User: How does a small protein hold on to a surface that is mostly positive charge? The site lies on helices of a YhcN/YlaJ family sporulation lipoprotein from Bacillus. It is crowded with lysines, with a few oily side chains and one glutamate among them. Lysine is long, flexible and well hydrated, so a binder has to offer it charge without giving up shape. Here are the sequences.

Target: MESFNQSISQGAKKRALTMDEIIKSAAVNSNLDLYIAVTPEHHERFGLKPLRKKLQKQLSDEHPTFDVRVSTDKKIFMLLEKLERKIKEKKISKDEINKQLKFIGKKMESNT
Starting binder, a 66-residue minibinder: MTDAEIDARIFYNTLAEEIAMHIEMHGRLPSPEELAEAIELSLKYLASERAEREARERRSGRGRLH

Computed backbone of the complex, before any changes:
Amino acid sequence: MESFNQSISQGAKKRALTMDEIIKSAAVNSNLDLYIAVTPEHHERFGLKPLRKKLQKQLSDEHPTFDVRVSTDKKIFMLLEKLERKIKEKKISKDEINKQLKFIGKKMESNT
Amino acid sequence: MTDAEIDARIFYNTLAEEIAMHIEMHGRLPSPEELAEAIELSLKYLASERAEREARERRSGRGRLH
């Protein structure tokens, strides 16, 4: 089973980490969707919504054909990080990747 | 609420969410292996929440008094 190309997600993670407010990132892309979660610096509380919107705009501008979804939620980060690991280890099918991303997307919509 | 009660709520609520999501995605209960993965994620989440709480308390200068 071939793993699908994650180069868009790797670039998005590097872009996110150029922002001083972000200490970790996790991302997965499938089809024309890019899902990214970031861990903000924990002693900075204000500005999470502006941070998320800034990153979403920057990544959408850099990848105009993609639907970019950004989260600062810790549980979303852990779900994406687990999915990244399974993809890298070739322990997950593309159909299962898409199922998990659909669920993650629904969770992002309920948590903003 | 005690720290132990807070931790238990964090862990069990997270685990219950993971199991409910698994059932929604797959239409079945998780296997023992899938359940172990859900437990591992829930423990990591709890550890992260505890670490963040403890770090915040150190920055504020408040320690626990007994």
């Amino acid at each position: 089973m071939e793993s699908f190309n994650q180069s868009i997600s790797q670039g998005a993670k590097k872009r996110a980490l150029t922002m001083d407010e972000i200490i970790k990132s996790a991302a997965v892309n499938s089809n024309l969707d890019l899902y990214i979660a970031v861990t903000p610096e924990h002693h900075e509380r204000f500005g999470l919504k502006p941070l998320r919107k800034k990153l979403q705009k920057q990544l959408s501008d850099e990848h105009p054909t993609f639907d970019v979804r950004v989260s600062t939620d810790k549980k979303i980060f852990m779900l994406l990080e687990k999915l990244e690991r399974k993809i890298k280890e070739k322990k997950i099918s593309k159909d299962e990747i898409n199922k998990q991303l659909k669920f993650i997307g629904k969770k992002m919509e309920s948590n903003t | 609420m005690t720290d132990a009660e807070i931790d238990a709520r964090i862990f069990y609520n997270t685990l219950a969410e993971e199991i409910a999501m698994h059932i929604e995605m797959h239409g079945r209960l998780p296997s023992p292996e899938e359940l172990a993965e859900a437990i591992e994620l829930s423990l990591k989440y709890l550890a992260s929440e505890r670490a963040e709480r403890e770090a915040r308390e150190r920055r504020s200068g408040r320690g626990r008094l007994h």

Reply: Everything said here about structure or ranking is a model's prediction, and none of it has been measured. The starting binder lays two helices on the site. Helix 1 points Glu17 at the target's Lys75 and Lys107, Glu24 at Lys106 and His26 at Glu96, while Met21 rests on Phe103. Helix 2 points Glu37 at Lys82 and Lys86, and Glu49 and Glu52 at Lys74. Leu41 and Tyr45 cover Met78. This design is the first incumbent.

User: Start with Tyr45Gln, on helix 2. What does the tyrosine do?

Reply: It lies against the target's Lys74, Lys75 and Met78. The mutant ranks worse, so the incumbent stays. The model gives no trustworthy placement for Gln45. Glutamine is polar and lacks a ring, so it probably covers Met78 and the lysine chains less well.

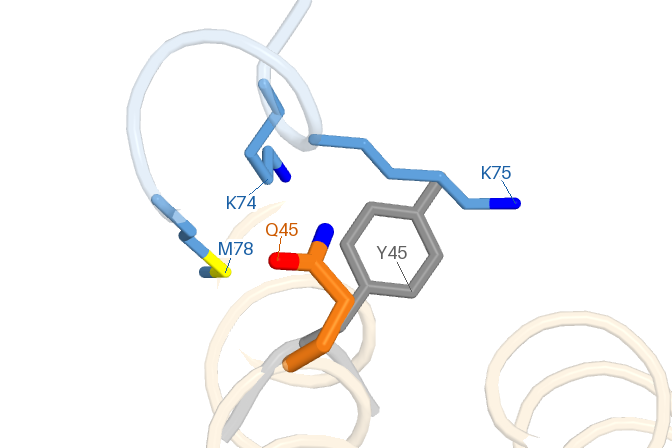
Tyr45Gln, with the old side chain gray, the new one orange and the target's Lys74, Lys75 and Met78 blue, laid onto the earlier design's pose. The close-ups each come from a single predicted structure, whose polar contacts are dashed; the text goes by what most predictions agree on, which may be fewer bonds.

User: Next is Arg59Ile, near the end of helix 2.

Reply: Arg59 only grazes the target's His43. The mutant ranks about level with the incumbent, which is kept. Ile59 makes no lasting contact with the target, so there was probably little here to lose.

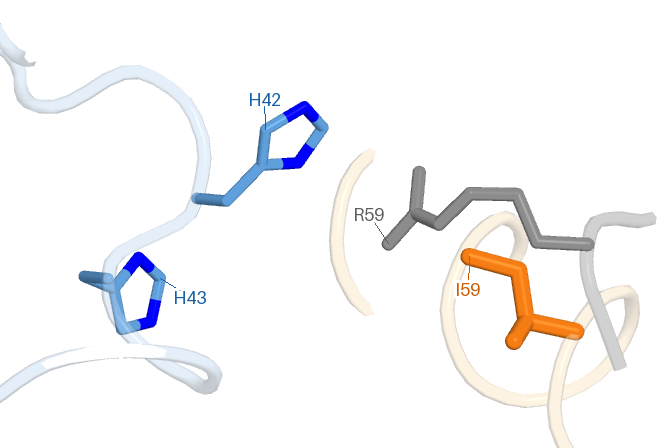
Arg59Ile beside the target's His42 and His43.

User: What about Glu24Asp/Glu49Gln? One mutation shortens an acid, and the other removes a charge.

Reply: Glu24, on helix 1, forms a salt bridge with the target's Lys106, and Glu49, on helix 2, forms one with Lys74. The double mutant scores below the incumbent and is dropped. Neither new side chain is placed reliably. A shorter reach at 24 or the missing charge at 49 could be to blame, but the pair doesn't say which.

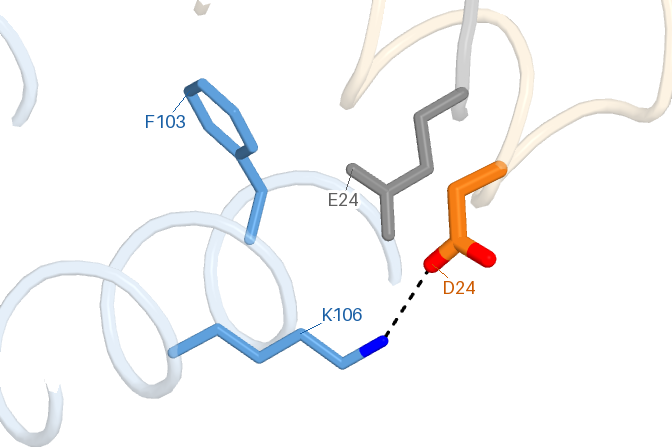
Glu24Asp near the target's Phe103 and Lys106.

User: Tyr45Phe/Ser48Gln keeps the ring at 45 but removes its hydroxyl.

Reply: Tyr45 still covers Lys74, Lys75 and Met78 in the incumbent, and Ser48, one turn along, hydrogen-bonds to Lys74. This mutant also ranks lower, and the incumbent remains. The model is unsure where Phe45 and Gln48 sit. Losing the hydroxyl or enlarging the serine might each matter, and the two aren't separated.

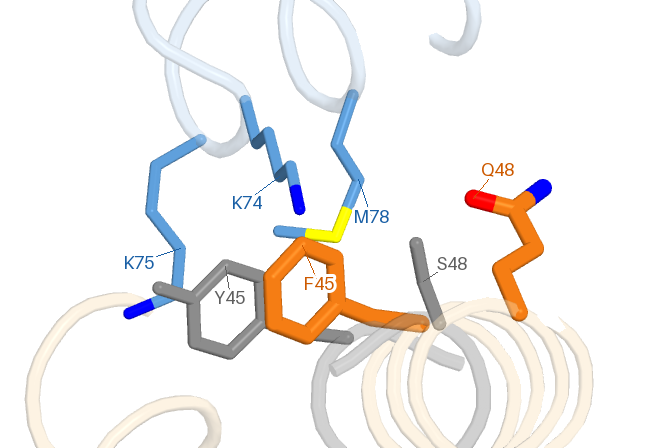
Tyr45Phe/Ser48Gln with the target's Lys74, Lys75 and Met78.

User: Now Glu37Ile, which puts an oily side chain where an acid bridges the target's Lys82 and Lys86.

Reply: It ranks worse than the incumbent, which stands. Ile37 has no dependable pose. Isoleucine can't pair with a lysine's charge, which is the likely cost.

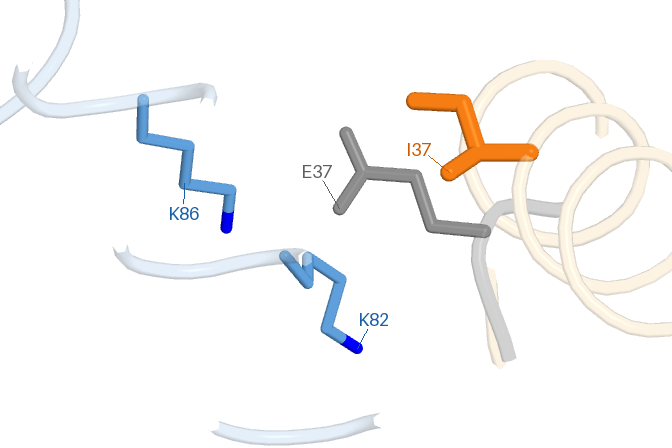
Glu37Ile facing the target's Lys82 and Lys86.

User: On helix 1, Thr14 rests on the target's Lys75. What does Thr14Asp do?

Reply: It ranks better and becomes the new incumbent. Asp14 keeps the contact with Lys75 and adds a salt bridge to it. Nearby, Glu18 now also touches and bridges Lys75, while Glu17 gives up its bridge there and keeps the one to Lys107. An added negative charge beside a lysine is the plausible reason.

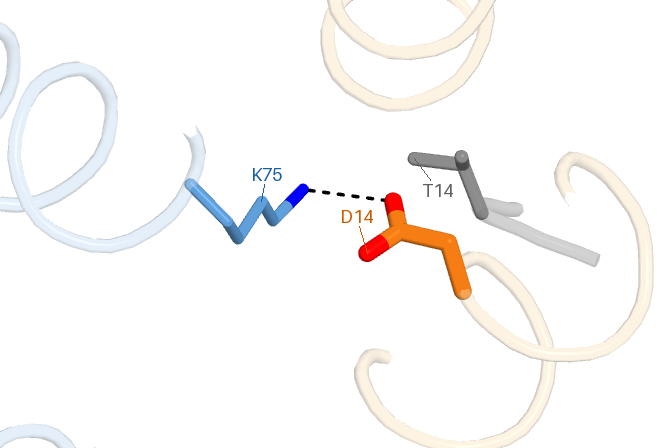
Thr14Asp at the target's Lys75.

User: With Asp14 in place, take Leu41Val/Tyr45Trp, which trims one side chain and enlarges its neighbor.

Reply: Leu41 sits on the target's Met78, and Tyr45 covers Lys74, Lys75 and Met78. The mutant ranks far worse, so the Asp14 design stays the incumbent. Neither Val41 nor Trp45 is placed with confidence. Both changes alter the shape offered to Met78, which may be the trouble, but their shares can't be told apart.

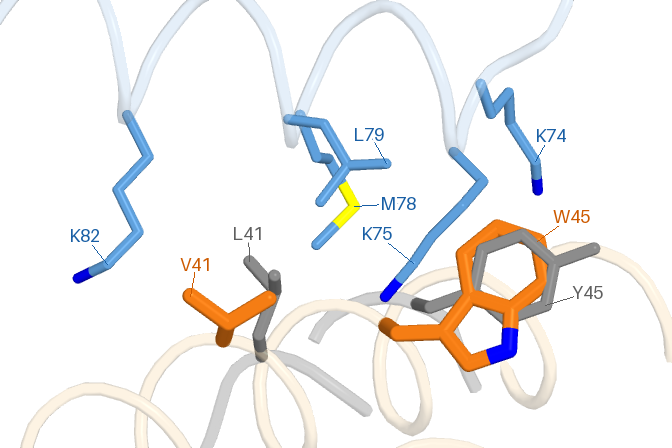
Leu41Val/Tyr45Trp over the target's Lys74, Lys75, Met78, Leu79 and Lys82.

User: Would Asp14Glu, the same charge on a longer arm, do as well against Lys75?

Reply: It scores below the incumbent, which is kept. Glu14 holds the salt bridge to Lys75 but loses the closer packing. Glu18 also stops resting on Lys75, and a hydrogen bond from the backbone of Met25 to Lys99 disappears. Since the charge is unchanged, the extra length is the likelier problem.

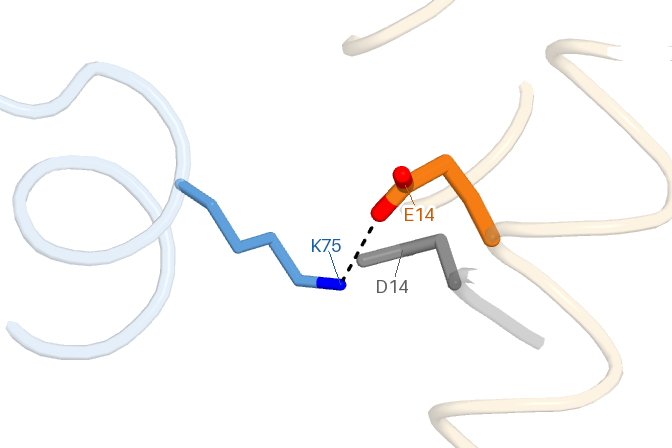
Asp14Glu at the target's Lys75.

User: Then Glu37Leu/Arg56His. Glu37 now rests on Lys82 as well as bridging Lys82 and Lys86, and Arg56 has no steady contact with the target.

Reply: This one ranks far below the incumbent and isn't carried forward. Neither new residue has a pose worth reading. Losing the acid at 37 is a reasonable suspect, though the histidine came with it and its share is unknown.

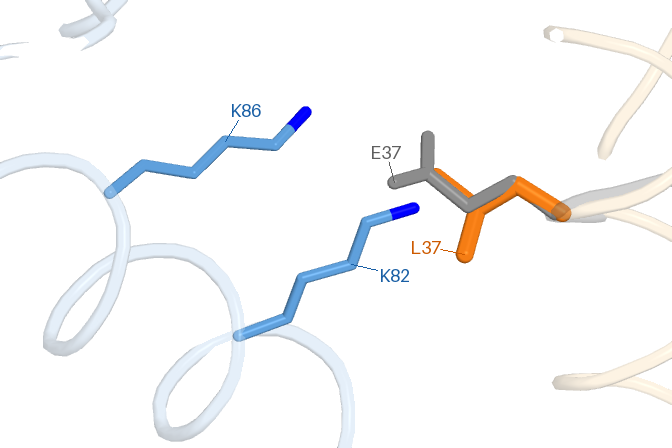
Glu37Leu near the target's Lys82 and Lys86, laid onto the earlier design's pose.

User: Glu17Trp/Glu37Met replaces an acid on each helix.

Reply: Glu17 bridges the target's Lys107, and Glu37 bridges Lys82 and Lys86. The mutant ranks far worse, and the incumbent holds. The model commits to no position for Trp17 or Met37. Two negative charges leave a lysine-rich site at once, which probably hurts, but the pair can't divide the blame.

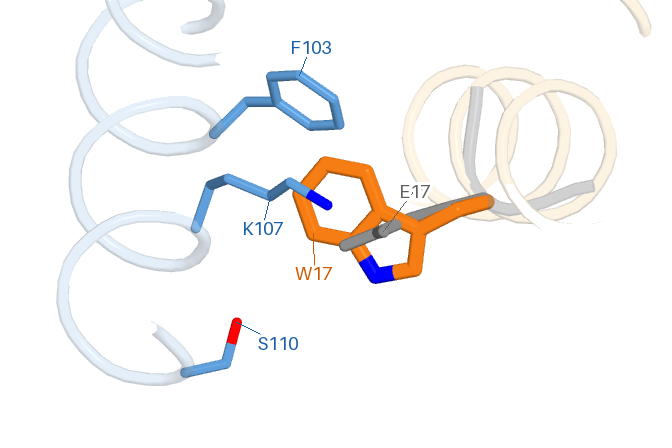
Glu17Trp near the target's Phe103, Lys107 and Ser110.

User: What of Asp14Pro/Glu49Asp?

Reply: Asp14 touches and bridges Lys75, and Glu49 bridges Lys74. The mutant lands far below the incumbent, which doesn't change. Neither replacement is confidently placed. Proline fits poorly within a helix and carries no charge, so it is a natural suspect, but the shorter acid at 49 isn't ruled out.

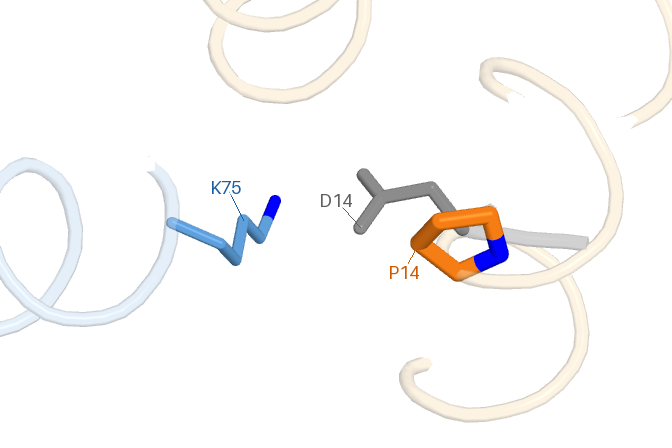
Asp14Pro at the target's Lys75, laid onto the earlier design's pose.

User: Glu17Arg reverses the charge facing Lys107.

Reply: It ranks worse, and the incumbent stays. Arg17 now sits close to Lys107, positive beside positive, and that repulsion is the likely cause. The Met25 backbone bond to Lys99 is lost too, while the backbone of Ser48 gains one to Lys74.

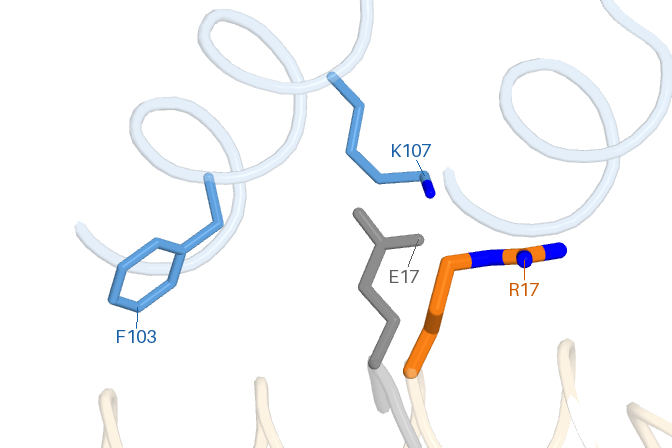
Glu17Arg near the target's Phe103 and Lys107.

User: Consider Ser42His/Tyr45Trp. Ser42 makes only slight contact with Lys75, and Tyr45 covers Lys74, Lys75 and Met78.

Reply: The mutant scores far below the incumbent, which is retained. His42 and Trp45 both lack a reliable pose. Two larger side chains may crowd this stretch of helix 2, but nothing shows which one matters more.

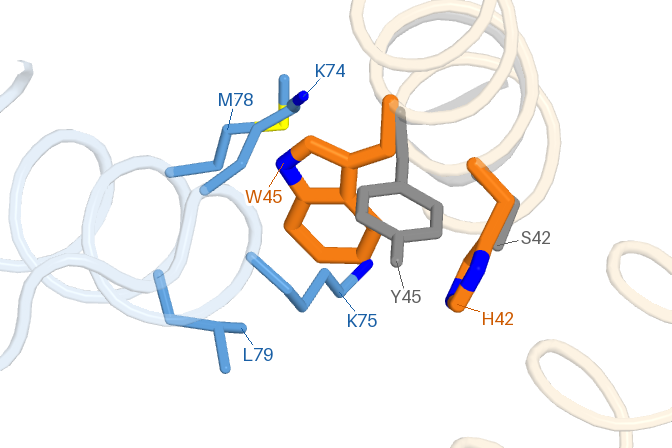
Ser42His/Tyr45Trp with the target's Lys74, Lys75, Met78 and Leu79, laid onto the earlier design's pose.

User: Glu24Gln keeps the size of the side chain and removes the charge that pairs with Lys106.

Reply: It ranks about the same, so the incumbent is kept. Gln24 has only a glancing contact with Lys106. His26 gains contact with Lys99 as Met25 loses its backbone bond there. The contacts don't clearly say why the lost salt bridge costs so little. Perhaps similar size is enough here.

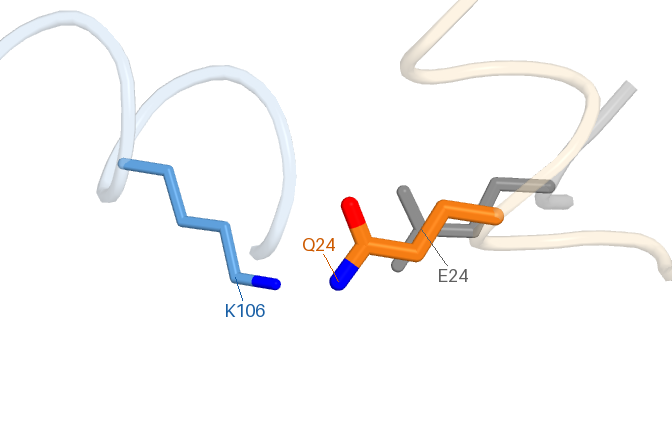
Glu24Gln at the target's Lys106.

User: If acids suit lysines, does Leu41Glu help? Leu41 rests on Met78.

Reply: It ranks lower, and the incumbent remains. Glu41 leans on Lys82 instead of Met78, with no salt bridge seen. Met21 gains contact with Leu79, but Glu18 loses its packing on Lys75 and His26 its hydrogen bond to Glu96. A charged group is probably a poor partner for the oily Met78.

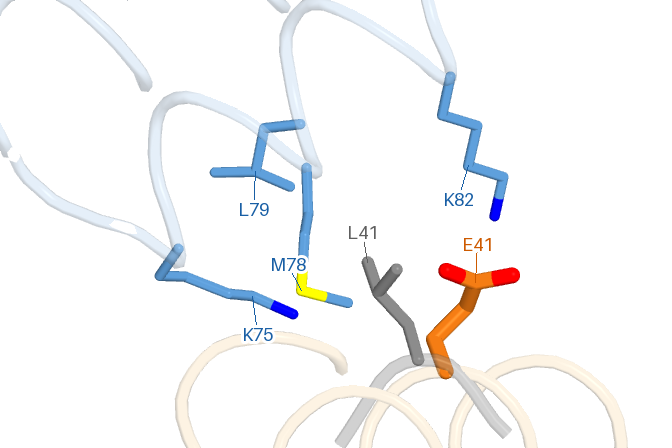
Leu41Glu among the target's Lys75, Met78, Leu79 and Lys82.

User: Glu18Trp, then. Glu18 both touches and bridges Lys75.

Reply: That mutant ranks far worse and is set aside. Trp18 can't be placed with confidence. Tryptophan is bulky and has no negative charge to offer Lys75, and either could account for the drop.

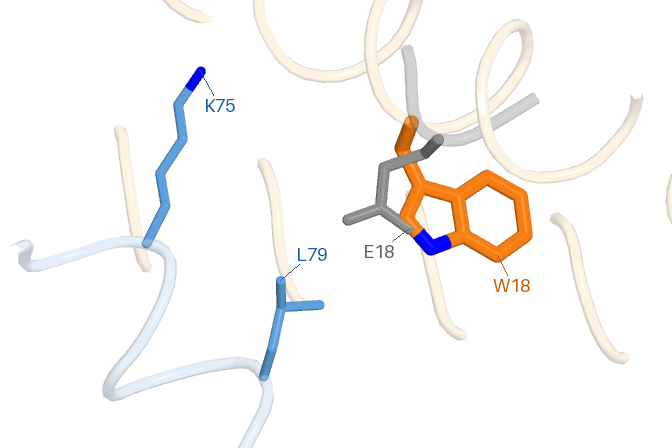
Glu18Trp near the target's Lys75 and Leu79.

User: Does Glu37Ile behave differently now that Asp14 is present? Glu37 rests on Lys82 and bridges Lys82 and Lys86.

Reply: It ranks far below this incumbent, which stays. As in the original background, Ile37 gets no dependable pose, and the lost charge remains the likeliest reason.

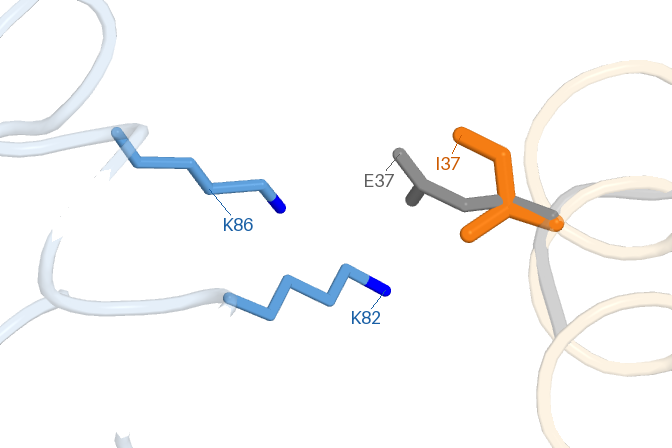
Glu37Ile near the target's Lys82 and Lys86, laid onto the earlier design's pose.

User: Ile6Leu/His26Arg changes two places on helix 1. Ile6 has no steady contact with the target, and His26 hydrogen-bonds to Glu96 and rests on it.

Reply: It ranks far better and becomes the incumbent. Arg26 forms a salt bridge with Glu96 and lies against Lys99. Leu6 still touches nothing steadily. Met21 reaches Lys106 and Lys107, and Glu18 reaches Phe103, while Met25 gives up its contacts with Lys99. Pairing arginine with the site's one acid is a sensible explanation, but the mutations aren't separated, so Leu6 may contribute.

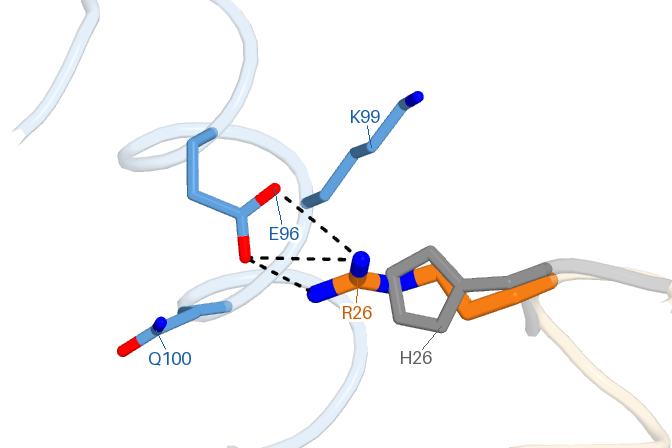
His26Arg near the target's Glu96, Lys99 and Gln100, with the old binder laid onto the new pose.

User: On that background, try Ser42Ala/Ser48Phe. Ser42 grazes Lys75, and Ser48 touches and hydrogen-bonds to Lys74.

Reply: The mutant ranks far worse, and the incumbent stands. Phe48 covers Lys74 and Met78 but can't replace serine's hydrogen bond. Lys44 gains contact with Met78, and Tyr45 loses its contact with Lys74. Phenylalanine's bulk may disturb its neighbor, yet the contacts don't fully explain so large a drop, and Ala42 changed too.

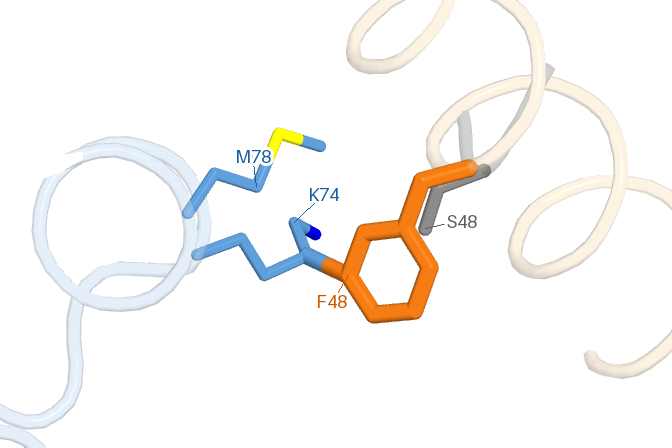
Ser48Phe at the target's Lys74 and Met78.

User: Which design is best overall, and what is its sequence?

Reply: The best is the start plus Thr14Asp and Ile6Leu/His26Arg. It ranks far above the starting design, and its interface is modelled with confidence. Whether it binds in reality is unknown.

Final design: MTDAELDARIFYNDLAEEIAMHIEMRGRLPSPEELAEAIELSLKYLASERAEREARERRSGRGRLH

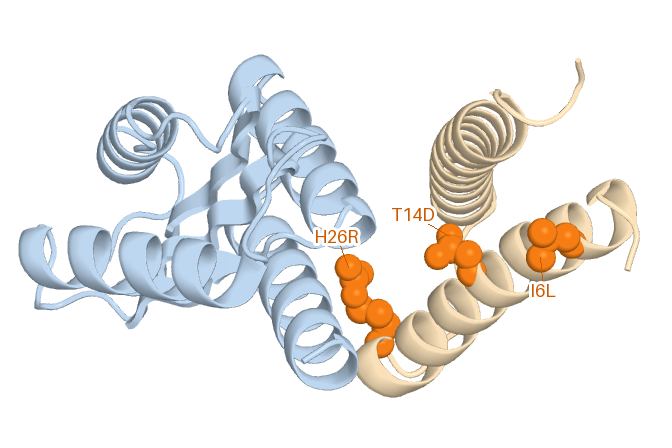
The whole final complex, with the target pale blue, the binder pale orange and the side chains that differ from the start as orange spheres.

User: So what does this target want from a binder?

Reply: The predictions favor well-placed acids facing the lysines. On helix 1, Asp14 serves Lys75, where aspartate outranks both threonine and the longer glutamate. Glu17 and Glu18 pair with Lys107 in the final model, and replacing Glu17 with arginine or Glu18 with tryptophan ranks worse. Glu24 pairs with Lys106, but glutamine does about as well there. On helix 2, Glu37 is the clearest acid to keep, since isoleucine loses in both backgrounds. Glu40, Glu49 and Glu52 also pair with lysines, though 40 and 52 are untested and 49 changed only in company.

Charge isn't the whole answer. Met21 and Met25 cover Phe103 and the lysine chains around it, and they were never varied. Tyr45 covers Met78, Lys74 and Lys75. Glutamine alone ranks worse there, and phenylalanine and tryptophan fail only alongside other mutations. At 41, leucine is favored over glutamate, although its contact with Met78 isn't among those of the final model. Ser48 seems best left small and polar, with the doubt that both of its mutants changed a second residue.

Glu96 is the exception, an acid that calls for a positive partner. Arg26 fits that role, with some credit possibly due to Leu6. What the predictions advise against is positive charge facing the lysines, oily replacements for the acid at 37, and a charge set over Met78.